A lysine in a loop of the target, an XRE family transcriptional regulator from Desulfobacteraceae (possibly just one domain of it), sits where several residues of a nanobody converge. All structures and binding effects described here come from computation and may be mistaken.

Target sequence: MDIDCQNIKTAFGKKLRSLRTSKGLSQEKLAELSDLDRTYISSVELGKRNISIVNICRLSAVLKIETSEFFDIYYPECLSGCIFILTALLLKENGHY

Starting nanobody: EVQLVESGGGLVQAGGFLRLSCELRGSTFSYYIVAWFRQAPGKEREFVAGMLFARRYAEFVKGRFTISRDNAKSTVYLQMSSLKPEDTAIYFCARDSPDGFGYDESDFDYWGRGTQVTVSS

Co-folded model of the target and the binder:
Amino acid sequence: MDIDCQNIKTAFGKKLRSLRTSKGLSQEKLAELSDLDRTYISSVELGKRNISIVNICRLSAVLKIETSEFFDIYYPECLSGCIFILTALLLKENGHY
Amino acid sequence: EVQLVESGGGLVQAGGFLRLSCELRGSTFSYYIVAWFRQAPGKEREFVAGMLFARRYAEFVKGRFTISRDNAKSTVYLQMSSLKPEDTAIYFCARDSPDGFGYDESDFDYWGRGTQVTVSS
């Protein structure tokens, strides 16, 4: 059973890029400070990786932010998407009732 | 208030070793970039080693010194080996500023009083 939470990974990646650029850091500098690969940082920012909790904490420390700032935006699409998909399936099954 | 307390300095023979300690006091535990700088008589203060997760060393000390941290003790160490008379200096511990993201002196806003290291020939 797969729930596609790509929207969550994409939203996190966009927030990470926003926070990093607001601090004036390149991907390479962020990678250096966090002891991660630049390609890892790039992949996370593009929504291509499911970042671990440990690495979220590591990045928040390097960026000098509260970890909660990564999540101060709305992340509804995984849950809303699951609810919407279920509702859409129910409507299609009964759709002309 | 934030305080940095260095210890472990002293007089040592060339080729010897010392371990410097820097204890961070007066704040709740957080992750910070902590660095060692040194200042020899008549010279500018210069970067020696620093870390948060990755370790960074000045070119002149790479391979002889090792920086490490023990977050449970809020302490950063500088393990110095193969000491040379040129290493004679006051060694300062520093913690980064909220806007500091590098290892330049200006990236650090909290400084210890320093600990003297003297290496005799």

Numbering runs sequentially along each chain, with no antibody scheme applied. The lysine is the target's Lys64. From the binder's CDR3, Asp96 forms a salt bridge with it, Ser97 and Gly100 make backbone hydrogen bonds to it, and Phe101 packs against it and nearby residues. CDR1 and CDR2 mostly cover a helical surface that includes the target's Ala61 and Val62.

Every substitution is made in the binder. Each round is compared with the parent, the best design so far, and its substitutions are kept only if the variant becomes the new parent.

## Round 1: All three loops

Y31K+R56F+D96E+Y103Q reads as a predicted loss for binding. In the parent, Tyr31 rests on the target's Ala61, and Arg56 pairs with its Glu32. Phenylalanine cannot form that salt bridge, but the variant has no reliable pose, so the cause stays open.

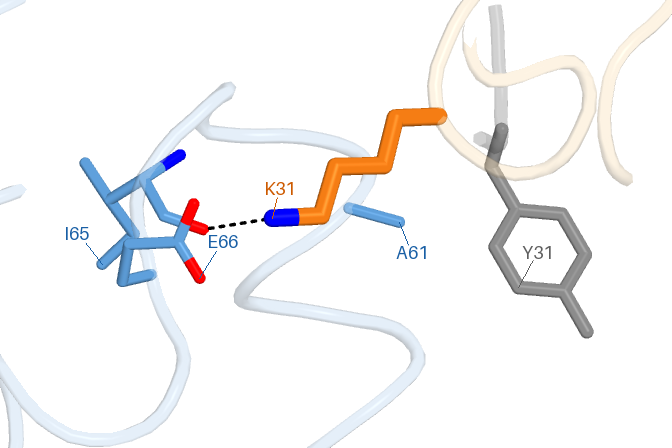
Y31K near target Ala61, Ile65 and Glu66, with the old side chain gray, the new one orange and target residues blue. Each close-up shows one of several predicted models, with close polar atoms joined by dashes; a bond that most other predictions lack is treated as absent in the text.

## Round 2: CDR2 and CDR3

A54S+D96G+G100R+E105I is expected to lower affinity sharply, and no dependable complex emerges. D96G removes the carboxylate that pairs with the target's Lys64, while G100R brings a positive charge near it. Either could hurt, as could changing Ala54, which packs on the target's Asp35.

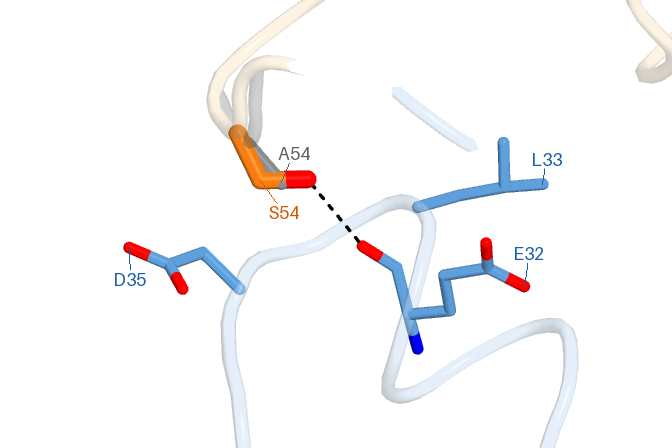
A54S beside target Glu32, Leu33 and Asp35.

## Round 3: Two tryptophans

The F53W+G100W variant binds much worse in the model. The parent's Phe53 lies against the target's Ser34, Arg58, Ala61 and Val62, and Gly100 sits close to Lys64. One or both indole rings may be too bulky, though there is no trustworthy pose to check.

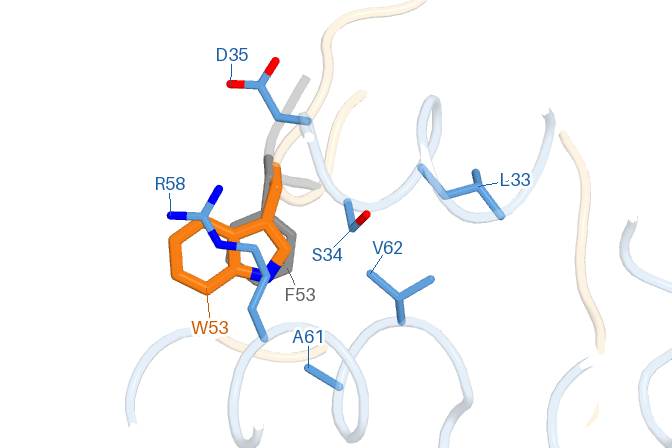
F53W among target Leu33, Ser34, Asp35, Arg58, Ala61 and Val62.

## Round 4: CDR1 and CDR3

Y31H+D96E+P98R+F108Y appears beneficial to predicted binding and becomes the parent. His31 keeps the contact with the target's Ala61. The longer Glu96 preserves the salt bridge to Lys64 and now packs against it too, while Arg98 only grazes it and Tyr108 makes no lasting contact.

Elsewhere, the binder's Tyr32 gains packing on Lys64 and Tyr103 on the target's Leu33, although Ser97 loses its hydrogen bond and Phe53 leaves Ser34. The added packing may explain the gain, but no single substitution can claim it.

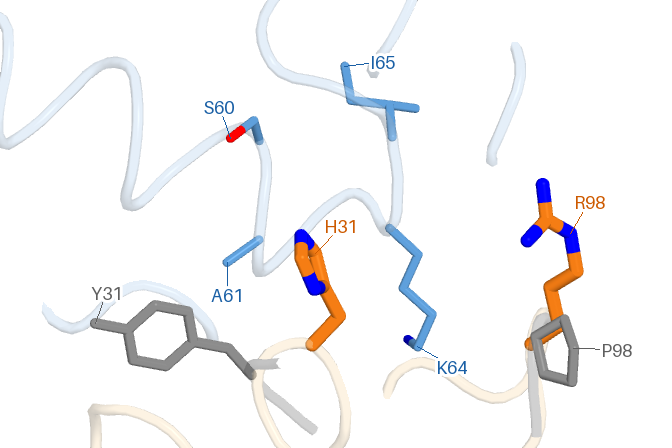
Y31H and P98R with target Ser60, Ala61, Lys64 and Ile65.

## Round 5: Positions 30 and 53

The prediction is that S30N+F53V greatly strengthens binding, so both carry forward. Asn30, like the serine before it, only brushes the target's Ala61. Val53 gives up Ala61, keeps Arg58 and Val62, and picks up Ser34.

The binder's His31 now hydrogen-bonds to the backbone of Ser60 and Ala61, and Tyr103 reaches the target's Glu32. A smaller hydrophobic residue may let the neighboring loops settle closer, though valine is never tested alone.

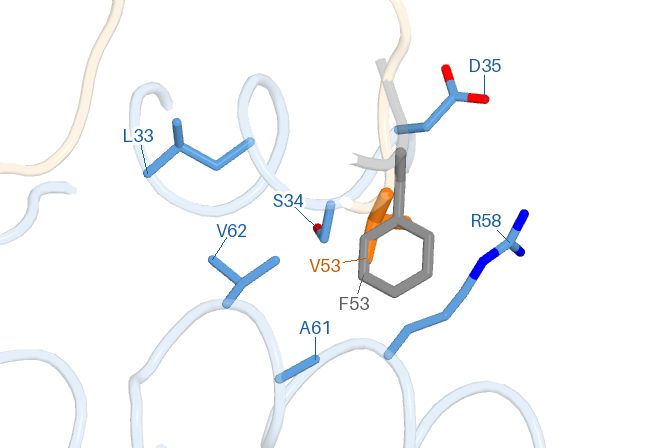
F53V among target Leu33, Ser34, Asp35, Arg58, Ala61 and Val62.

## Round 6: Positions 52, 53, 102 and 103

L52T+V53I+G102T+Y103S is classed as strongly affinity-reducing by prediction, with no credible pose. Serine cannot reproduce the broad contact of Tyr103 with the target's Glu32 and Leu33. Isoleucine and threonine also add bulk at 53 and 102, so several explanations compete.

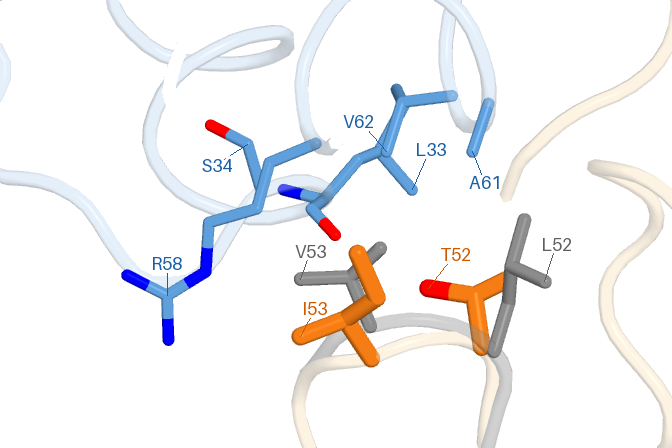
V53I and L52T laid onto the parent's pose, near target Leu33, Ser34, Arg58, Ala61 and Val62.

## Round 7: Positions 97 and 102

S97R+G102L comes out as a large predicted loss, without a reliable complex. Both original residues contact the target only lightly, Ser97 at Lys64 and Gly102 at Lys29 and Leu33. Light contact need not mean spare room: larger side chains could distort CDR3, and arginine could repel Lys64.

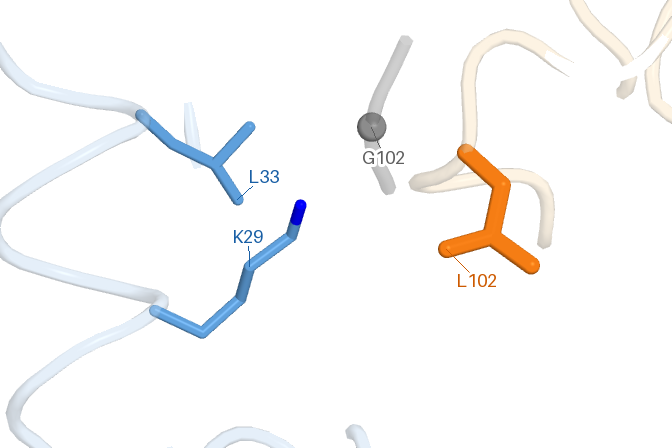
G102L near target Lys29 and Leu33.

## Round 8: Position 56 and the middle of CDR3

R56L+G100S+F101Y+G102A is expected to cut affinity severely, and the model finds no convincing pose. Leucine forfeits the salt bridge to the target's Glu32. Tyrosine brings a hydroxyl to where Phe101 packs against Lys23, Leu25, Leu33, Leu63 and Lys64, and burying it could be costly. The four effects cannot be separated.

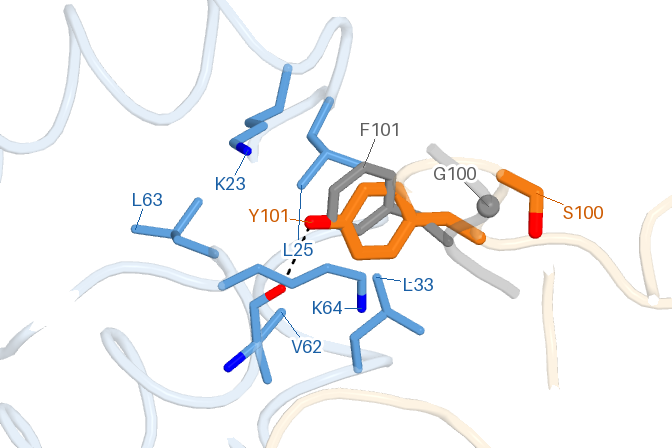
F101Y and G100S with target Lys23, Leu25, Leu33, Val62, Leu63 and Lys64.

## Round 9: Histidine and asparagine

With N30H+V53N, modelled binding is far worse and the pose is uncertain. Asn30 has little contact to lose, whereas Val53 packs on the target's Val62 and its neighbors. A polar amide plausibly suits that patch poorly, although His30 may contribute.

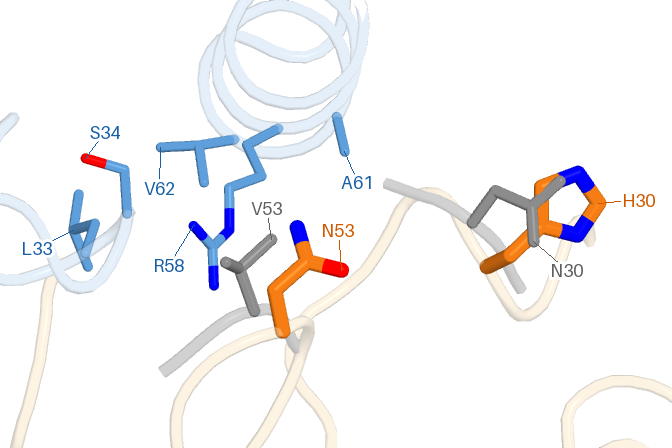
V53N and N30H laid onto the parent's pose, near target Leu33, Ser34, Arg58, Ala61 and Val62.

## Round 10: Within CDR2

L52F+R56K appears detrimental to computed binding. Phe52 packs on the target's Ala61, which leucine only skims, and Lys56 retains the salt bridge to Glu32. However, the binder's His31 loses its hydrogen bond to the Ser60 backbone, suggesting that a new contact can come at the cost of a more useful one.

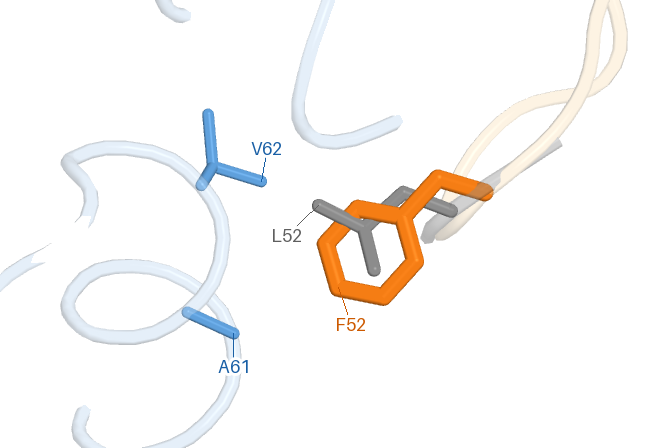
L52F beside target Ala61 and Val62.

## Round 11: Two hydrophobic side chains

The model suggests that N30F+S97I greatly weakens binding. Phe30 packs on the target's Ala61, while Ile97 has no stable contact. The binder's His31 gains a backbone hydrogen bond to Lys64, and Ala54 reaches Leu33. Yet Tyr32 and Glu96 stop packing on Lys64, and Phe101 leaves Leu63, losses that seem to outweigh the gains.

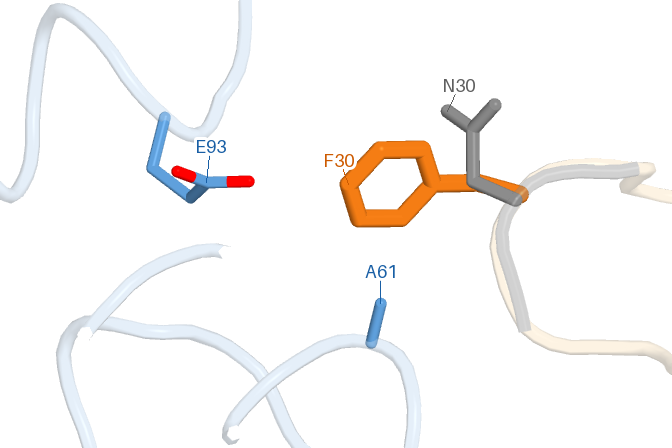
N30F with target Ala61 and Glu93.

## Round 12: Within CDR1

N30T+H31I falls in the predicted affinity-reducing class. Thr30 remains peripheral. The parent's His31 hydrogen-bonds to the target backbone at Ser60 and Ala61 and packs on Ala61, Lys64 and Ile65, but Ile31 keeps only the Lys64 packing. Its side chain cannot hydrogen-bond, which probably accounts for the decline.

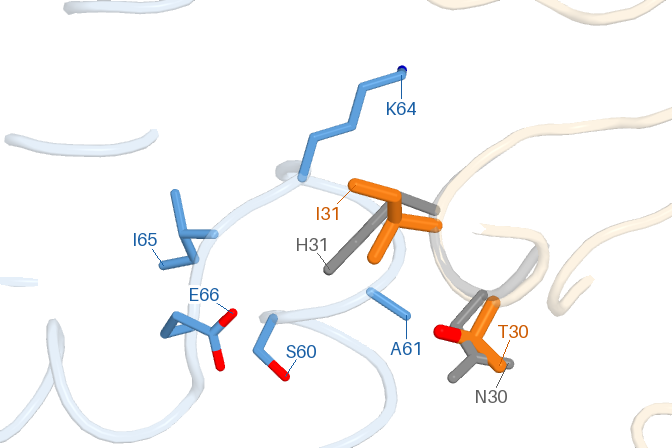
H31I and N30T with target Ser60, Ala61, Lys64, Ile65 and Glu66.

## Round 13: The CDR3 aromatics

F101S+Y103L amounts to a heavy loss for predicted binding, leaving no dependable pose. Both rings that cover the target's Leu33 are removed. Serine in particular seems too small and polar to replace Phe101 against three target leucines.

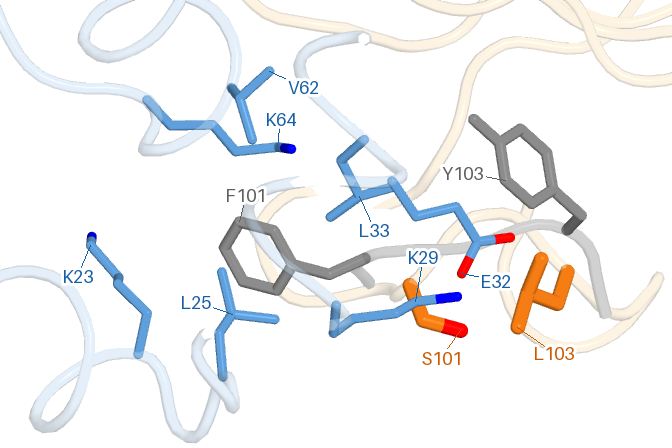
F101S and Y103L with target Lys23, Leu25, Lys29, Glu32, Leu33, Val62 and Lys64.

## Round 14: Adding charges

Y32F+S97K+F101D+Y103D is expected to lower affinity drastically, and the complex cannot be modelled reliably. Nearby target lysines might seem to invite aspartates, but Asp101 would face leucines and Asp103 the target's acidic Glu32. Lys97 also puts a like charge near Lys64, which the binder's Tyr32 packs against in the parent.

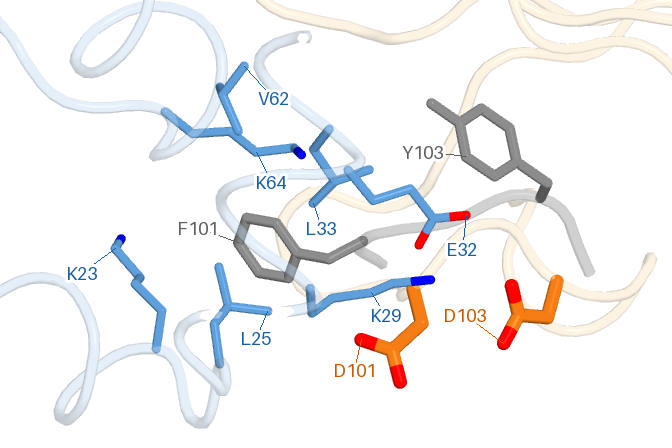
F101D and Y103D laid onto the parent's pose, near target Lys23, Leu25, Lys29, Glu32, Leu33, Val62 and Lys64.

## Round 15: Positions 102 and 103

The G102R+Y103L variant is modelled to bind much worse, with no settled pose. Arginine replaces a flexible glycine beside the target's positive Lys29, and leucine lacks the flat ring that spans Glu32 and Leu33. Either could be responsible.

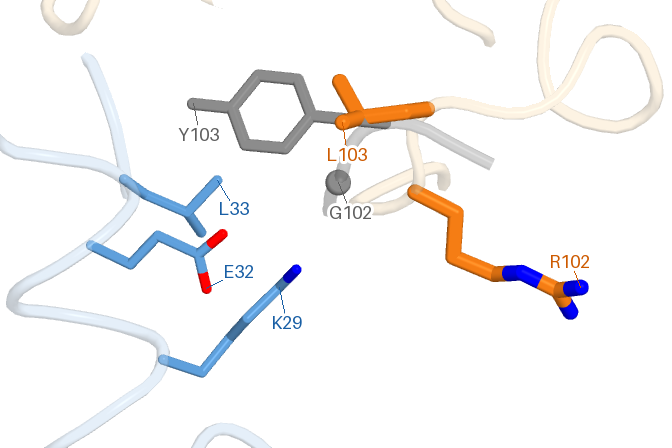
Y103L and G102R near target Lys29, Glu32 and Leu33.

## Round 16: Smaller polar residues

H31N+Y103T appears highly detrimental in the prediction, which yields no trustworthy complex. Asparagine can hydrogen-bond but may lack the reach and packing surface of His31 at the target's Ser60 and Ala61. Threonine likewise offers Leu33 less surface than tyrosine does.

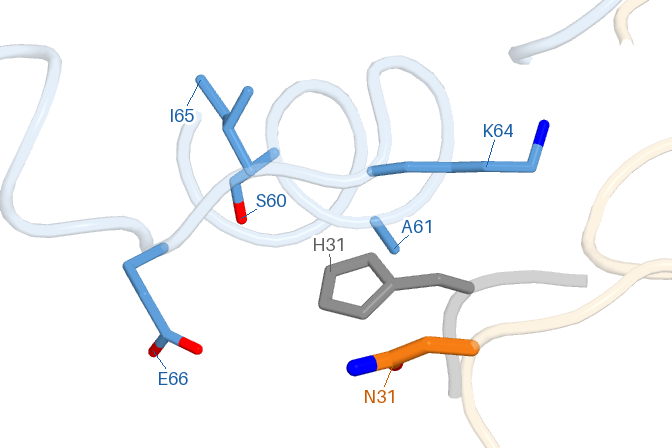
H31N with target Ser60, Ala61, Lys64, Ile65 and Glu66.

## Round 17: Positions 33 and 100

I33Y+G100E is predicted to weaken binding greatly. The binder's Ile33 only grazes the target's Leu33, and Gly100 bonds to Lys64 through the backbone. Glutamate might be expected to attract that lysine, but either larger residue could crowd the interface. With no reliable pose, the contacts cannot say which.

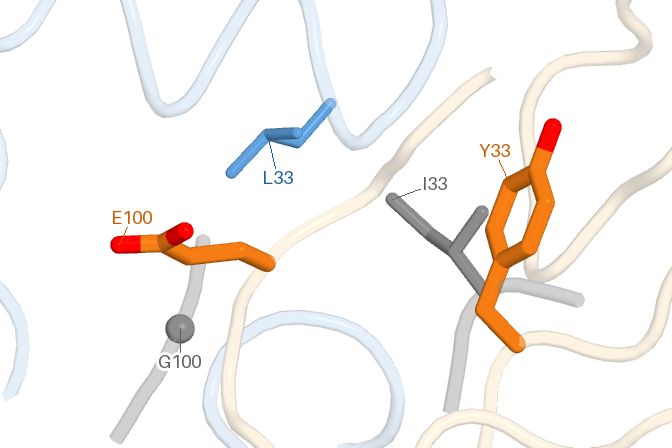
G100E and I33Y near target Leu33.

## Round 18: Serine and glycine trade places

S97G+G100S is classed as affinity-enhancing by prediction and becomes the parent. Gly97 still only brushes the target's Lys64, and Ser100 keeps the backbone hydrogen bond. The binder's His31 adds a backbone hydrogen bond to Lys64, while Glu96 loses its packing but retains the salt bridge.

A subtle adjustment of CDR3 may be responsible. G100S also appears in round 8, a reminder that a combination's result is no verdict on each member.

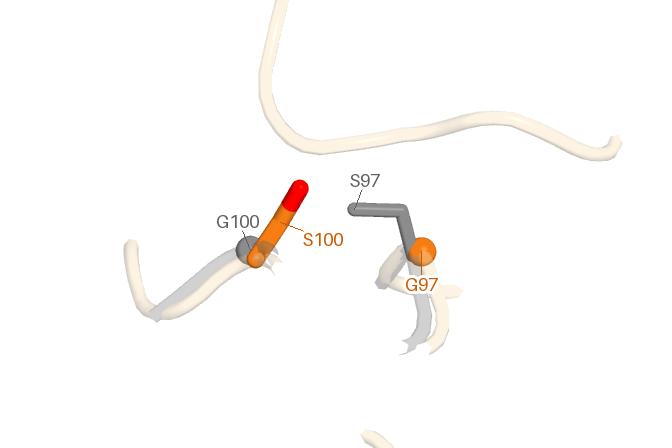
G100S and S97G, with no target residue close enough to be drawn.

## Round 19: Positions 31 and 98

H31E+R98Q registers as a large predicted loss. Gln98 is as peripheral as Arg98. Glu31 packs on the target's Lys64 but loses all of the histidine's hydrogen bonds and its packing on Ala61 and Ile65. A carboxylate cannot donate hydrogen bonds to backbone carbonyls, which may explain the drop.

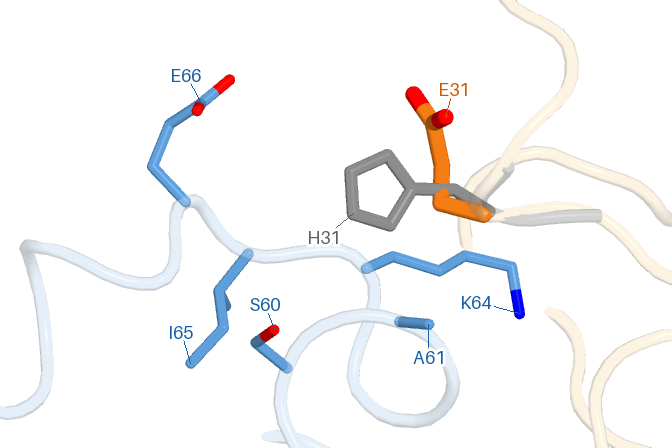
H31E with target Ser60, Ala61, Lys64, Ile65 and Glu66.

## The resulting design

The best design is the round 18 variant, carrying S30N+Y31H+F53V+D96E+S97G+P98R+G100S+F108Y. It is predicted to bind far better than the starting nanobody, and its interface is modelled with confidence.

Final sequence: EVQLVESGGGLVQAGGFLRLSCELRGSTFNHYIVAWFRQAPGKEREFVAGMLVARRYAEFVKGRFTISRDNAKSTVYLQMSSLKPEDTAIYFCAREGRDSFGYDESDYDYWGRGTQVTVSS

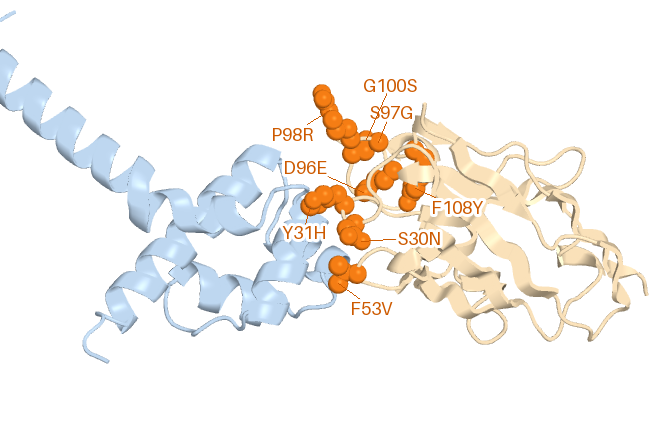
The final complex, with the target pale blue, the binder pale orange and side chains that differ from the start as orange spheres.

## What this target wants

The predictions favor a binder that surrounds the target's Lys64, with an acid at position 96, Tyr32 packing alongside and a small residue at 100 making a backbone hydrogen bond. At 31 they favor histidine, which combines packing with hydrogen bonds to the backbone of Ser60 and Ala61.

They also favor Phe101 against the target's leucines, Tyr103 over Glu32 and Leu33, a compact hydrophobe such as valine at 53 against Val62, and a positive residue at 56 to pair with Glu32.

The changes to avoid are bulky side chains at 97, 100 and 102, polar replacements at 53 and 101, and loss of the ring at 103. Extra packing on Ala61 from positions 30 or 52 brings no predicted benefit in the variants tried. Because every round combines substitutions, these preferences remain inferences from groups of changes.